# Shaping a nanobody against a DUF3617 family protein

Our target was a DUF3617 family protein from the Sphingomonadaceae, possibly just one domain of it. The site lay across its beta strands, where nonpolar side chains sat among polar and charged ones.

Target sequence: MMTTRLARLLLCAPIGLASLAAAQPAAAPAVPALAALEGGEWTLRIAGEEGTRRMCLGDRMALLQVQHAGIACSRHIVANDPKTVTVHYSCPGAGNGLTTVRVETPRLVQIDTQGIRNGAPFADTFEGRHTGSCTAAH

Starting nanobody, 117 residues: EVQLVESGGGLVQPGGSLTLSCAASGFIFGILHTAWYRQAPGKKRELVAFIASNGYTGYMDSVKGRFTISRDNAKNSVYLQMNSLRAEDTAVYYCAAFDKDTFKKSWGQGTLVTVSS

In silico complex, binder last:
């Protein structure tokens, strides 16, 4: 008669450190050329062509991937000057591009971009101009 | 003005290799992005590979692992090493240089690569 030994294993779990230091992914590198641009509606025109494309420019980095609009892509800055930026960007499953933007004024840019979009090559030069305020969509 | 002359094109069997060369005249280093493009008959010209002014390189997916772009600053030249060539690599290959400050692109006259048995 009598009694199982209770082995009290007090595992001192280390106090969980609420480490707030692992908070953010690294911020995108600063691109001073694009930071000077006005937000709002922009109109892109392909050099030597009649058609235009409109876009709402909130995040100025969107000008680096106009052929892959709305896709989350990784970026590698290959030149980063006061008025000019060149970026190689990659969109897994959707292609990649090499884009140079030259800022003429806060309302006027030149964009040279080439790469692959959905298996098809592209090579285009755009003039981009600020043309208004964005229309609220939704 | 940058002038570009390609060489090294020719007829090669599938699985073979070629080295394309692009000799530049004029002053180009430190500020130019250089690239190889190709155009097959009835197709749009497409980017094959680039080397940026800072030496960063990139490739179209279909040539990655088979082609290597390189630069020799002392010889003012850019190269495309093409290995494991396939019939679909048949094209006229063009060297291009882009001046990011003036937004001017210069083109060579092209060199024909034919991959055929």
């Amino acid at each position: 008669m009598m009694t199982t030994r209770l082995a009290r294993l007090l595992l001192c779990a280390p106090i969980g450190l609420a480490s707030l230091a692992a908070a953010q992914p690294a911020a995108a590198p600063a691109v001073p050329a694009l930071a000077a641009l006005e937000g709002g509606e922009w109109t892109l025109r392909i050099a030597g062509e009649e058609g235009t494309r409109r876009m709402c420019l909130g995040d100025r980095m969107a000008l680096l991937q106009v052929q892959h609009a709305g896709i989350a892509c990784s970026r590698h800055i290959v030149a980063n000057d006061p008025k000019t930026v060149t970026v190689h960007y990659s969109c897994p499953g959707a292609g990649n591009g090499l884009t140079t933007v030259r800022v003429e004024t806060p309302r006027l840019v030149q964009i040279d971009t080439q790469g692959i979009r959905n298996g098809a090559p592209f090579a285009d030069t755009f003039e981009g101009r600020h043309t208004g305020s964005c229309t609220a969509a939704h | 003005e940058v002038q570009l002359v390609e060489s090294g094109g020719g007829l090669v069997q599938p699985g073979g290799s070629l080295t394309l060369s692009c000799a530049a005249s004029g002053f180009i280093f430190g500020i130019l992005h250089t690239a190889w493009y190709r155009q097959a008959p009835g197709k749009k010209r497409e980017l094959v590979a680039f080397i940026a002014s800072n030496g960063y390189t990139g490739y179209m997916d279909s040539v990655k692992g088979r082609f290597t772009i390189s630069r020799d600053n002392a010889k003012n030249s850019v190269y495309l090493q093409m290995n494991s060539l396939r019939a679909e690599d048949t094209a006229v290959y063009y060297c291009a240089a882009f001046d990011k400050d003036t937004f001017k692109k210069s083109w060579g006259q092209g060199t024909l690569v034919t991959v055929s048995s």

Every structure and effect described here came from computer prediction, and none was measured. Each candidate was made from the best design so far, the current lead, and compared with it. I will mark target residues as such; all others belong to the nanobody.

## Asn54 to Lys and Phe103 to Gln

In CDR2, Asn54 touched target Val78 and hydrogen-bonded to its backbone. In CDR3, Phe103 lay against target Thr100, Arg102, Gln110, Ile111 and Asp112. According to the prediction, the variant with Lys54 and Gln103 bound far worse than the starting design. It had no reliable pose, and this candidate could not tell us which replacement was responsible.

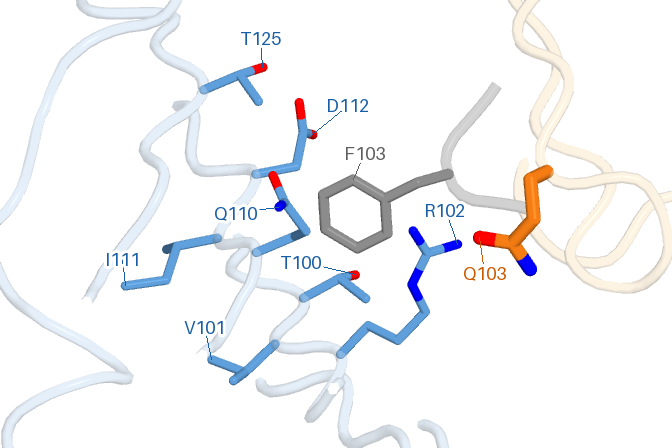
Phe103 (gray) to Gln (orange), overlaid on the earlier pose, with target residues including Thr100, Arg102 and Asp112 in blue. Dashes in these pictures mark polar contacts in a single prediction; the text follows the consensus of the predictions, so the two can differ.

## Phe98 to His

Phe98, in CDR3, rested on target Thr100 and Asp112. Think of Phe98 to His as a large downgrade to predicted binding. The nanobody could not be placed with confidence, so we can only infer that a smaller, more polar ring suited this spot poorly.

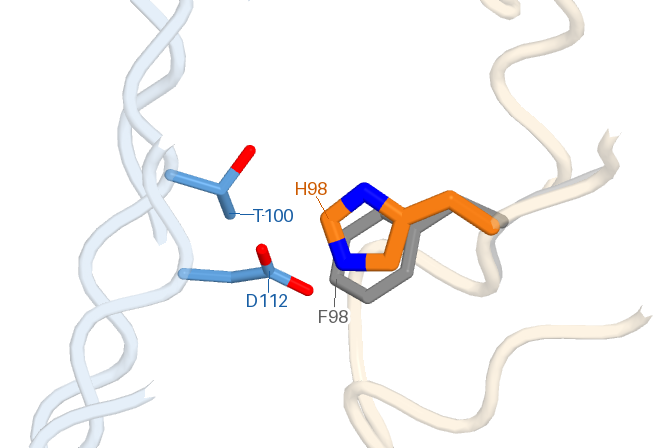
Phe98 to His, beside target Thr100 and Asp112.

## Phe50 to Lys

Phe50, in CDR2, leaned against target His88 and Leu98. With Phe50 to Lys in place, predicted binding fell. The pose changed, and the lysine found no lasting partner. A flexible, charged chain was probably a poor substitute for a flat, nonpolar ring.

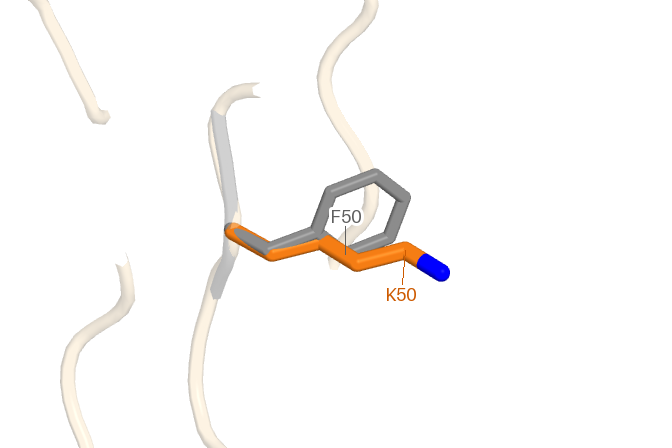
Phe50 to Lys, with the old binder overlaid on the new pose and no target residue near enough to draw.

## Phe103 to Gln

Here Phe103 changed alone, at its seat among target Thr100, Arg102, Gln110, Ile111 and Asp112. Looking at Phe103 to Gln, the computed binding verdict was strongly unfavorable. Again no dependable pose emerged. This replacement was damaging even with Asn54 intact, presumably because an amide could not supply the ring's broad packing surface.

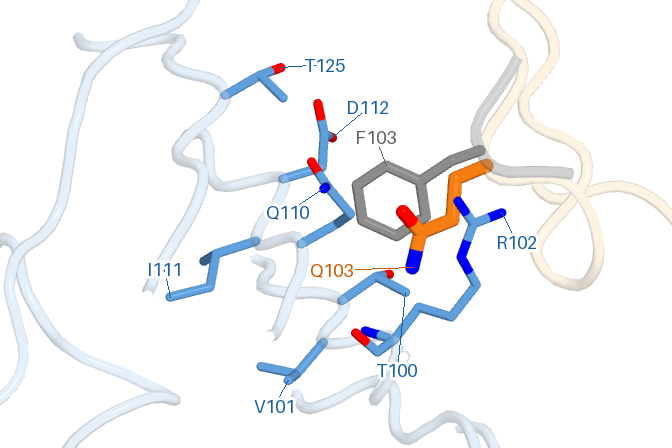
Phe103 to Gln, overlaid on the earlier pose near target Thr100, Arg102 and Gln110.

## Asp101 to Ala

Asp101, in CDR3, made a backbone hydrogen bond to target Arg102, while its negative charge sat near target Asp81. According to the prediction, the Asp101 to Ala variant bound better, and it became the current lead.

Alanine kept the backbone bond, and Lys100 added another to target Arg102. His33 shifted from target Thr86 to target Leu98, and Ala52 eased away from target Val78. Relief of charge repulsion may have helped in this setting, though the rearranged contacts could also have mattered.

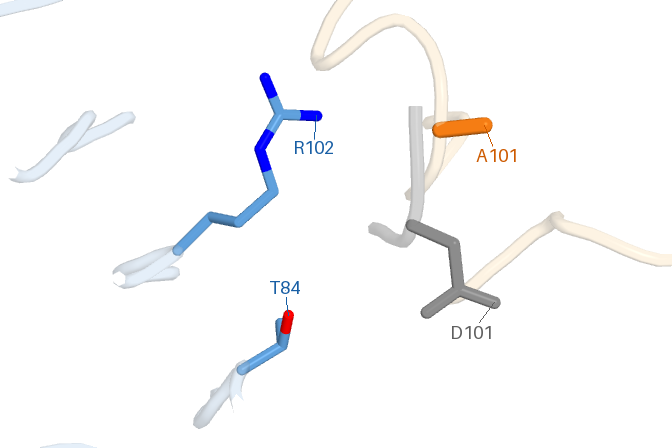
Asp101 to Ala, with target Thr84 and Arg102.

## Ala52 to Val

Ala52, in CDR2, now only grazed target Val78. Think of Ala52 to Val as an upgrade to predicted binding, and one that was carried forward. Valine settled against target Val78, its two extra methyl groups probably filling a small nonpolar gap.

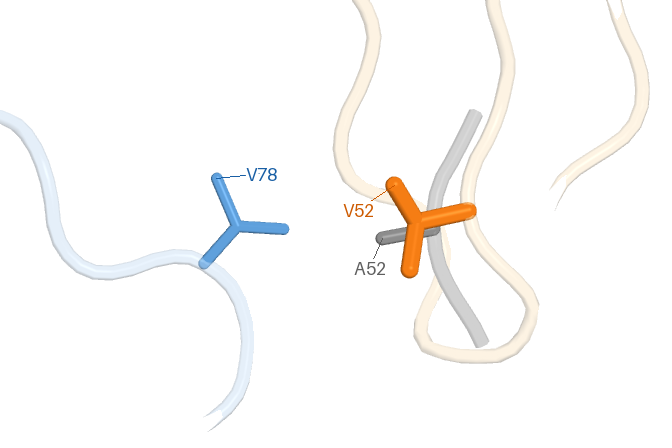
Ala52 to Val, next to target Val78.

## Phe103 to His

In the current lead, Phe103 touched target Thr125 as well as its earlier partners. With Phe103 to His in place, modelled binding fell sharply. There was no trustworthy pose to inspect. An aromatic ring alone was apparently insufficient, which suggested that phenylalanine's size and nonpolar character mattered.

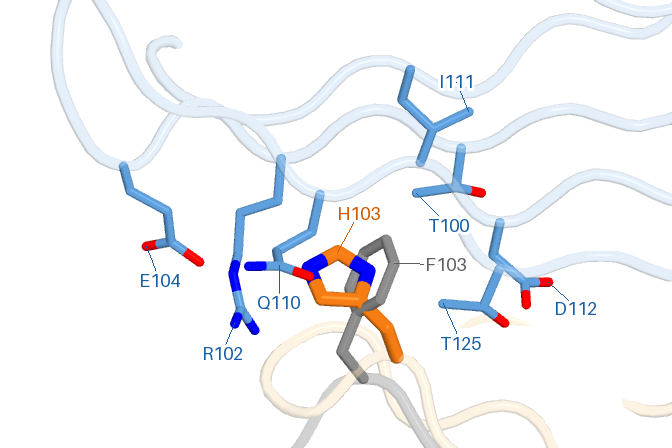
Phe103 to His, overlaid on the earlier pose near target Arg102, Gln110 and Thr125.

## Tyr56 to Leu

Tyr56, in CDR2, covered target His76, Val78 and His88, and hydrogen-bonded to the last of these. For Tyr56 to Leu, the predicted binding verdict was strongly unfavorable.

Leucine still reached both histidines but lost the valine contact and the hydrogen bond. Elsewhere, Asn54 and Lys100 each lost a hydrogen bond, although Leu32 and Leu47 gained contacts. Tyrosine's ring and hydroxyl probably steadied this part of the interface together.

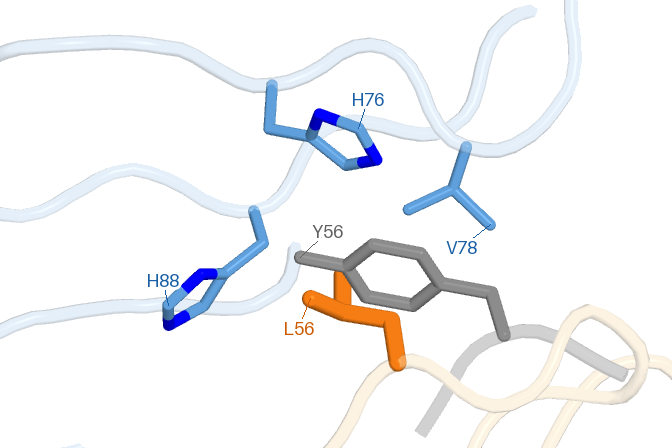
Tyr56 to Leu, among target His76, Val78 and His88.

## Phe50 to His

Phe50 still lay on target His88 and Leu98. According to the prediction, the Phe50 to His variant bound far worse than the current lead. Histidine left both partners to touch and hydrogen-bond with target Gln114. That polar contact, even with new packing elsewhere, apparently could not repay the loss.

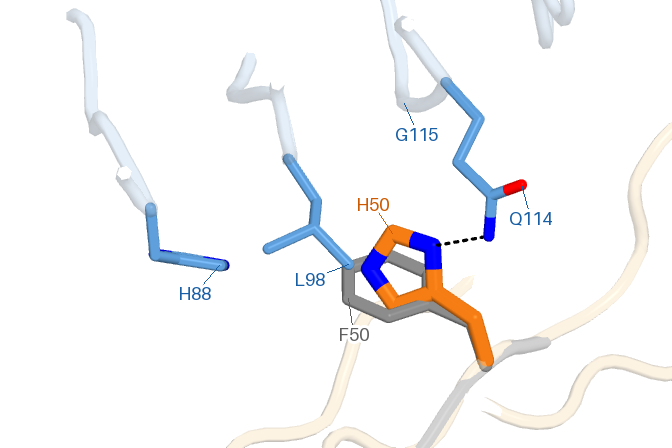
Phe50 to His, with the old binder overlaid on the new pose near target His88, Leu98 and Gln114.

## Phe50 to Tyr

This replacement added a hydroxyl to the same ring facing target His88 and Leu98. Think of Phe50 to Tyr as a large downgrade to computed binding. Yet tyrosine kept both contacts and added hydrogen bonds to target His88 and Asn96. The contacts did not explain the result; one possibility was the cost of stripping water from the hydroxyl.

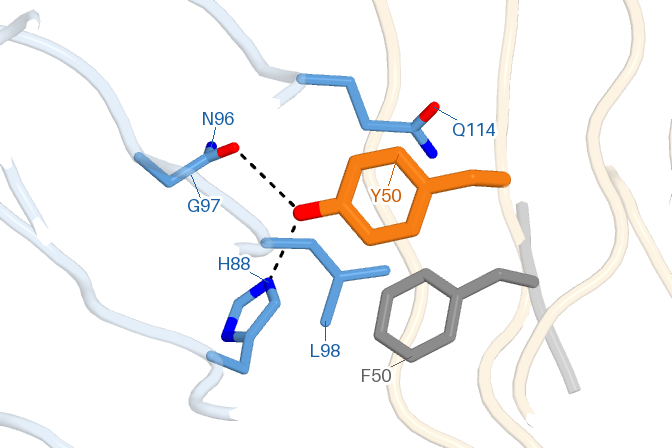
Phe50 to Tyr, near target His88, Asn96 and Leu98.

## His33 to Tyr and Ala101 to Arg

His33, in CDR1, touched target Leu98, while Ala101 held its backbone bond to target Arg102. With Tyr33 and Arg101 in place, predicted binding rose, and this candidate became the current lead.

Tyrosine kept the leucine contact and added hydrogen bonds to target Asp112 and Gln114, whereas arginine showed only the existing backbone bond. In the framework, Leu47 met target Gln114 and Met60 met target Asn96. Tyrosine's longer reach offered a plausible explanation, but neither replacement was tested alone.

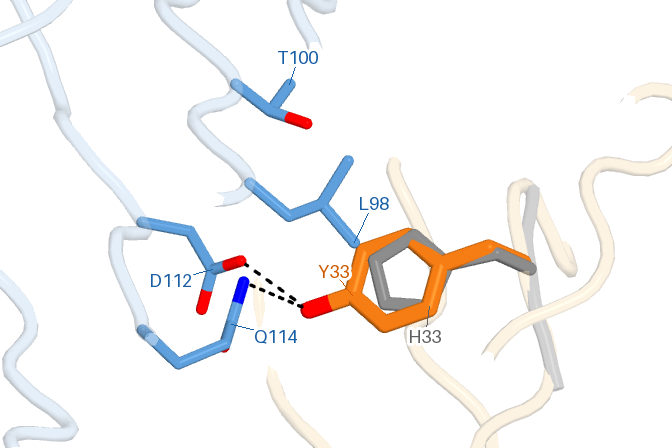
His33 to Tyr, with target Leu98, Asp112 and Gln114.

## Tyr33 to Thr and Phe50 to Tyr

Both old rings touched target Leu98; Tyr33 also bonded to target Asp112 and Gln114, and Phe50 met target His88. Looking at Thr33 and Tyr50 together, the modelled binding verdict was strongly unfavorable.

Threonine, probably too short, made no stable contact. Tyr50 kept its packing and hydrogen-bonded to target His88, while Tyr56 lost its own bond to that residue. Since Tyr50 had already fared badly alone, threonine's share of the loss remained unclear.

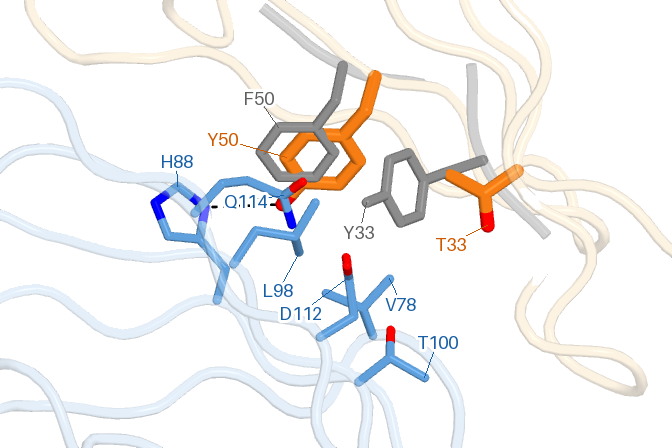
Tyr33 to Thr and Phe50 to Tyr, near target His88, Leu98, Asp112 and Gln114.

## Phe98 to Ala

This replacement removed the ring lying on target Thr100 and Asp112. The Phe98 to Ala variant was predicted to bind far worse than the current lead. Alanine made no persistent contact, and Lys100 lost both its salt bridge to target Asp81 and its backbone bond to target Arg102. The ring may therefore have braced CDR3 as well as covering the target.

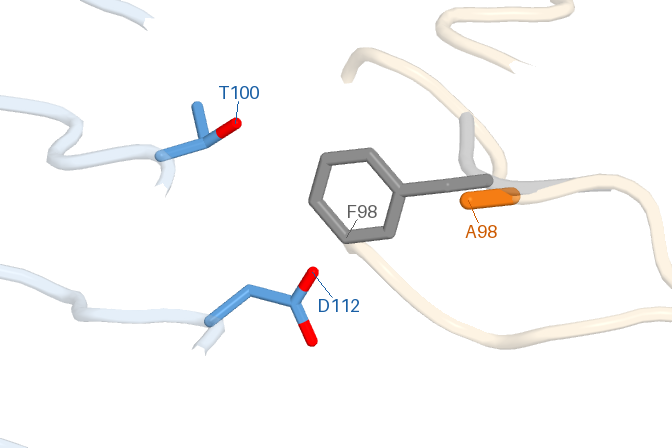
Phe98 to Ala, facing target Thr100 and Asp112.

## Phe98 to Tyr

Next, the same ring over target Thr100 and Asp112 received a hydroxyl. Think of Phe98 to Tyr as a downgrade to expected binding, though a milder one than alanine. Tyrosine only brushed target Thr100, and Tyr33 and Asn54 lost hydrogen bonds to target Asp112 and Val78, respectively. The hydroxyl perhaps kept the ring from seating properly.

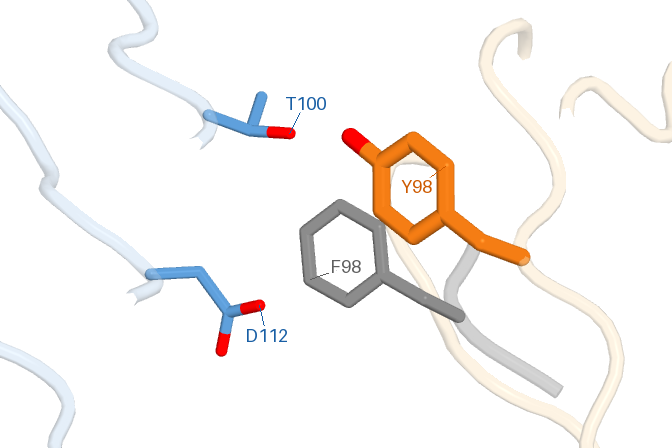
Phe98 to Tyr, with target Thr100 and Asp112.

## Ile28 to Thr and Arg101 to Asp

Ile28, in CDR1, had no regular target partner, and Arg101 bonded through its backbone to target Arg102. With Thr28 and Asp101 in place, predicted binding stayed about level, and the current lead was kept.

Thr28 likewise found no partner. The backbone bond survived, but Lys100 lost its salt bridge to target Asp81. Notice that aspartate returned without an evident penalty. Its earlier cost may have depended on the surrounding design, or Thr28 may have offset it.

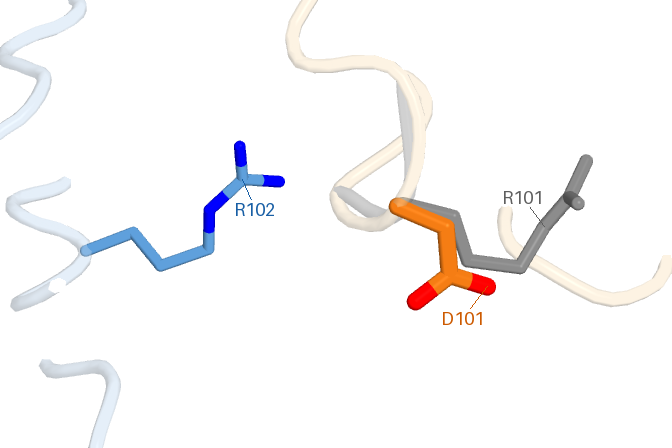
Arg101 to Asp, beside target Arg102.

## Val52 to Tyr

Val52 sat against target Val78. Looking at Val52 to Tyr, the predicted binding verdict was strongly unfavorable. Tyrosine kept that contact and reached target Thr86, but Tyr33 and Lys100 each lost a hydrogen bond, and Met60 left target Asn96. The bulky ring probably overfilled a space that valine had suited.

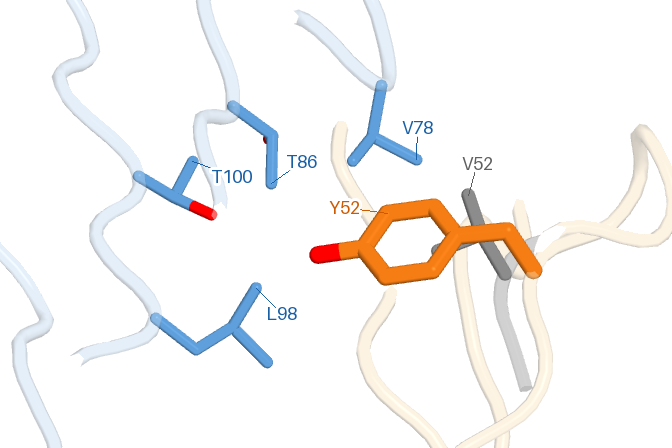
Val52 to Tyr, near target Val78 and Thr86.

## Phe103 to Asn

Phe103 still spanned target Thr100, Arg102, Gln110, Ile111, Asp112 and Thr125. According to the prediction, the Phe103 to Asn variant bound far worse than the current lead. Asparagine touched only target Arg102. Like glutamine and histidine, it seemed too small and polar to cover this patch.

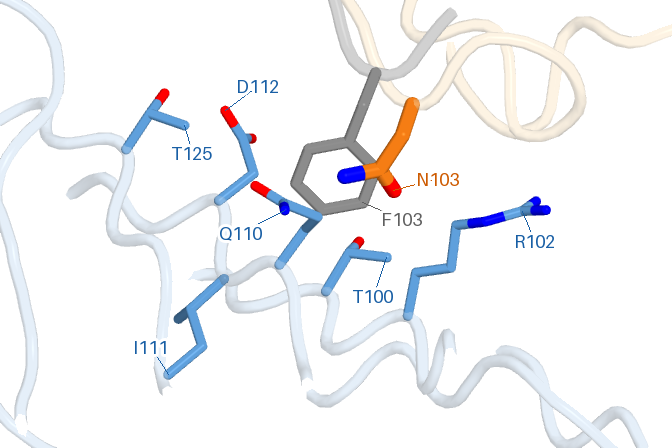
Phe103 to Asn, with target residues including Arg102, Asp112 and Thr125.

## His33 to Tyr, Ala52 to Val and Asp101 to Arg: the final design

The best design overall differed from the start by these three replacements. Its predicted binding was far better, and its interface was modelled with confidence.

Final sequence: EVQLVESGGGLVQPGGSLTLSCAASGFIFGILYTAWYRQAPGKKRELVAFIVSNGYTGYMDSVKGRFTISRDNAKNSVYLQMNSLRAEDTAVYYCAAFDKRTFKKSWGQGTLVTVSS

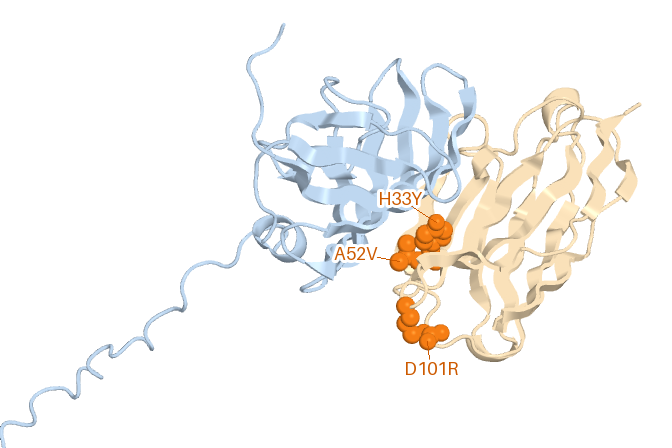
The final complex, with the target in pale blue, the nanobody in pale orange and the side chains that differ from the start as orange spheres.

So what did this target want from a binder? The predictions favored aromatic rings spread across its strands: Phe50 on target His88 and Leu98, Phe98 on target Thr100 and Asp112, and Phe103 on the broad patch around target Arg102 and Gln110. They favored tyrosine at position 56, where it both packed and hydrogen-bonded to target His88, and a compact nonpolar valine at position 52 against target Val78.

Tyr33, bonding to target Asp112 and Gln114, was favored in combination with Arg101. Position 101 bonded through its backbone, and its side-chain preference was less clear. Lys100 and Lys105 supplied salt bridges to target Asp81 and Asp112, though neither lysine was varied.

The predictions argued against smaller or more polar substitutes for the three phenylalanines, even an added hydroxyl at 50 or 98, and against leucine at 56 or a bulky ring at 52. Overall, they favored keeping well-fitted nonpolar contacts, and extra hydrogen bonds alone were no guarantee of a better design.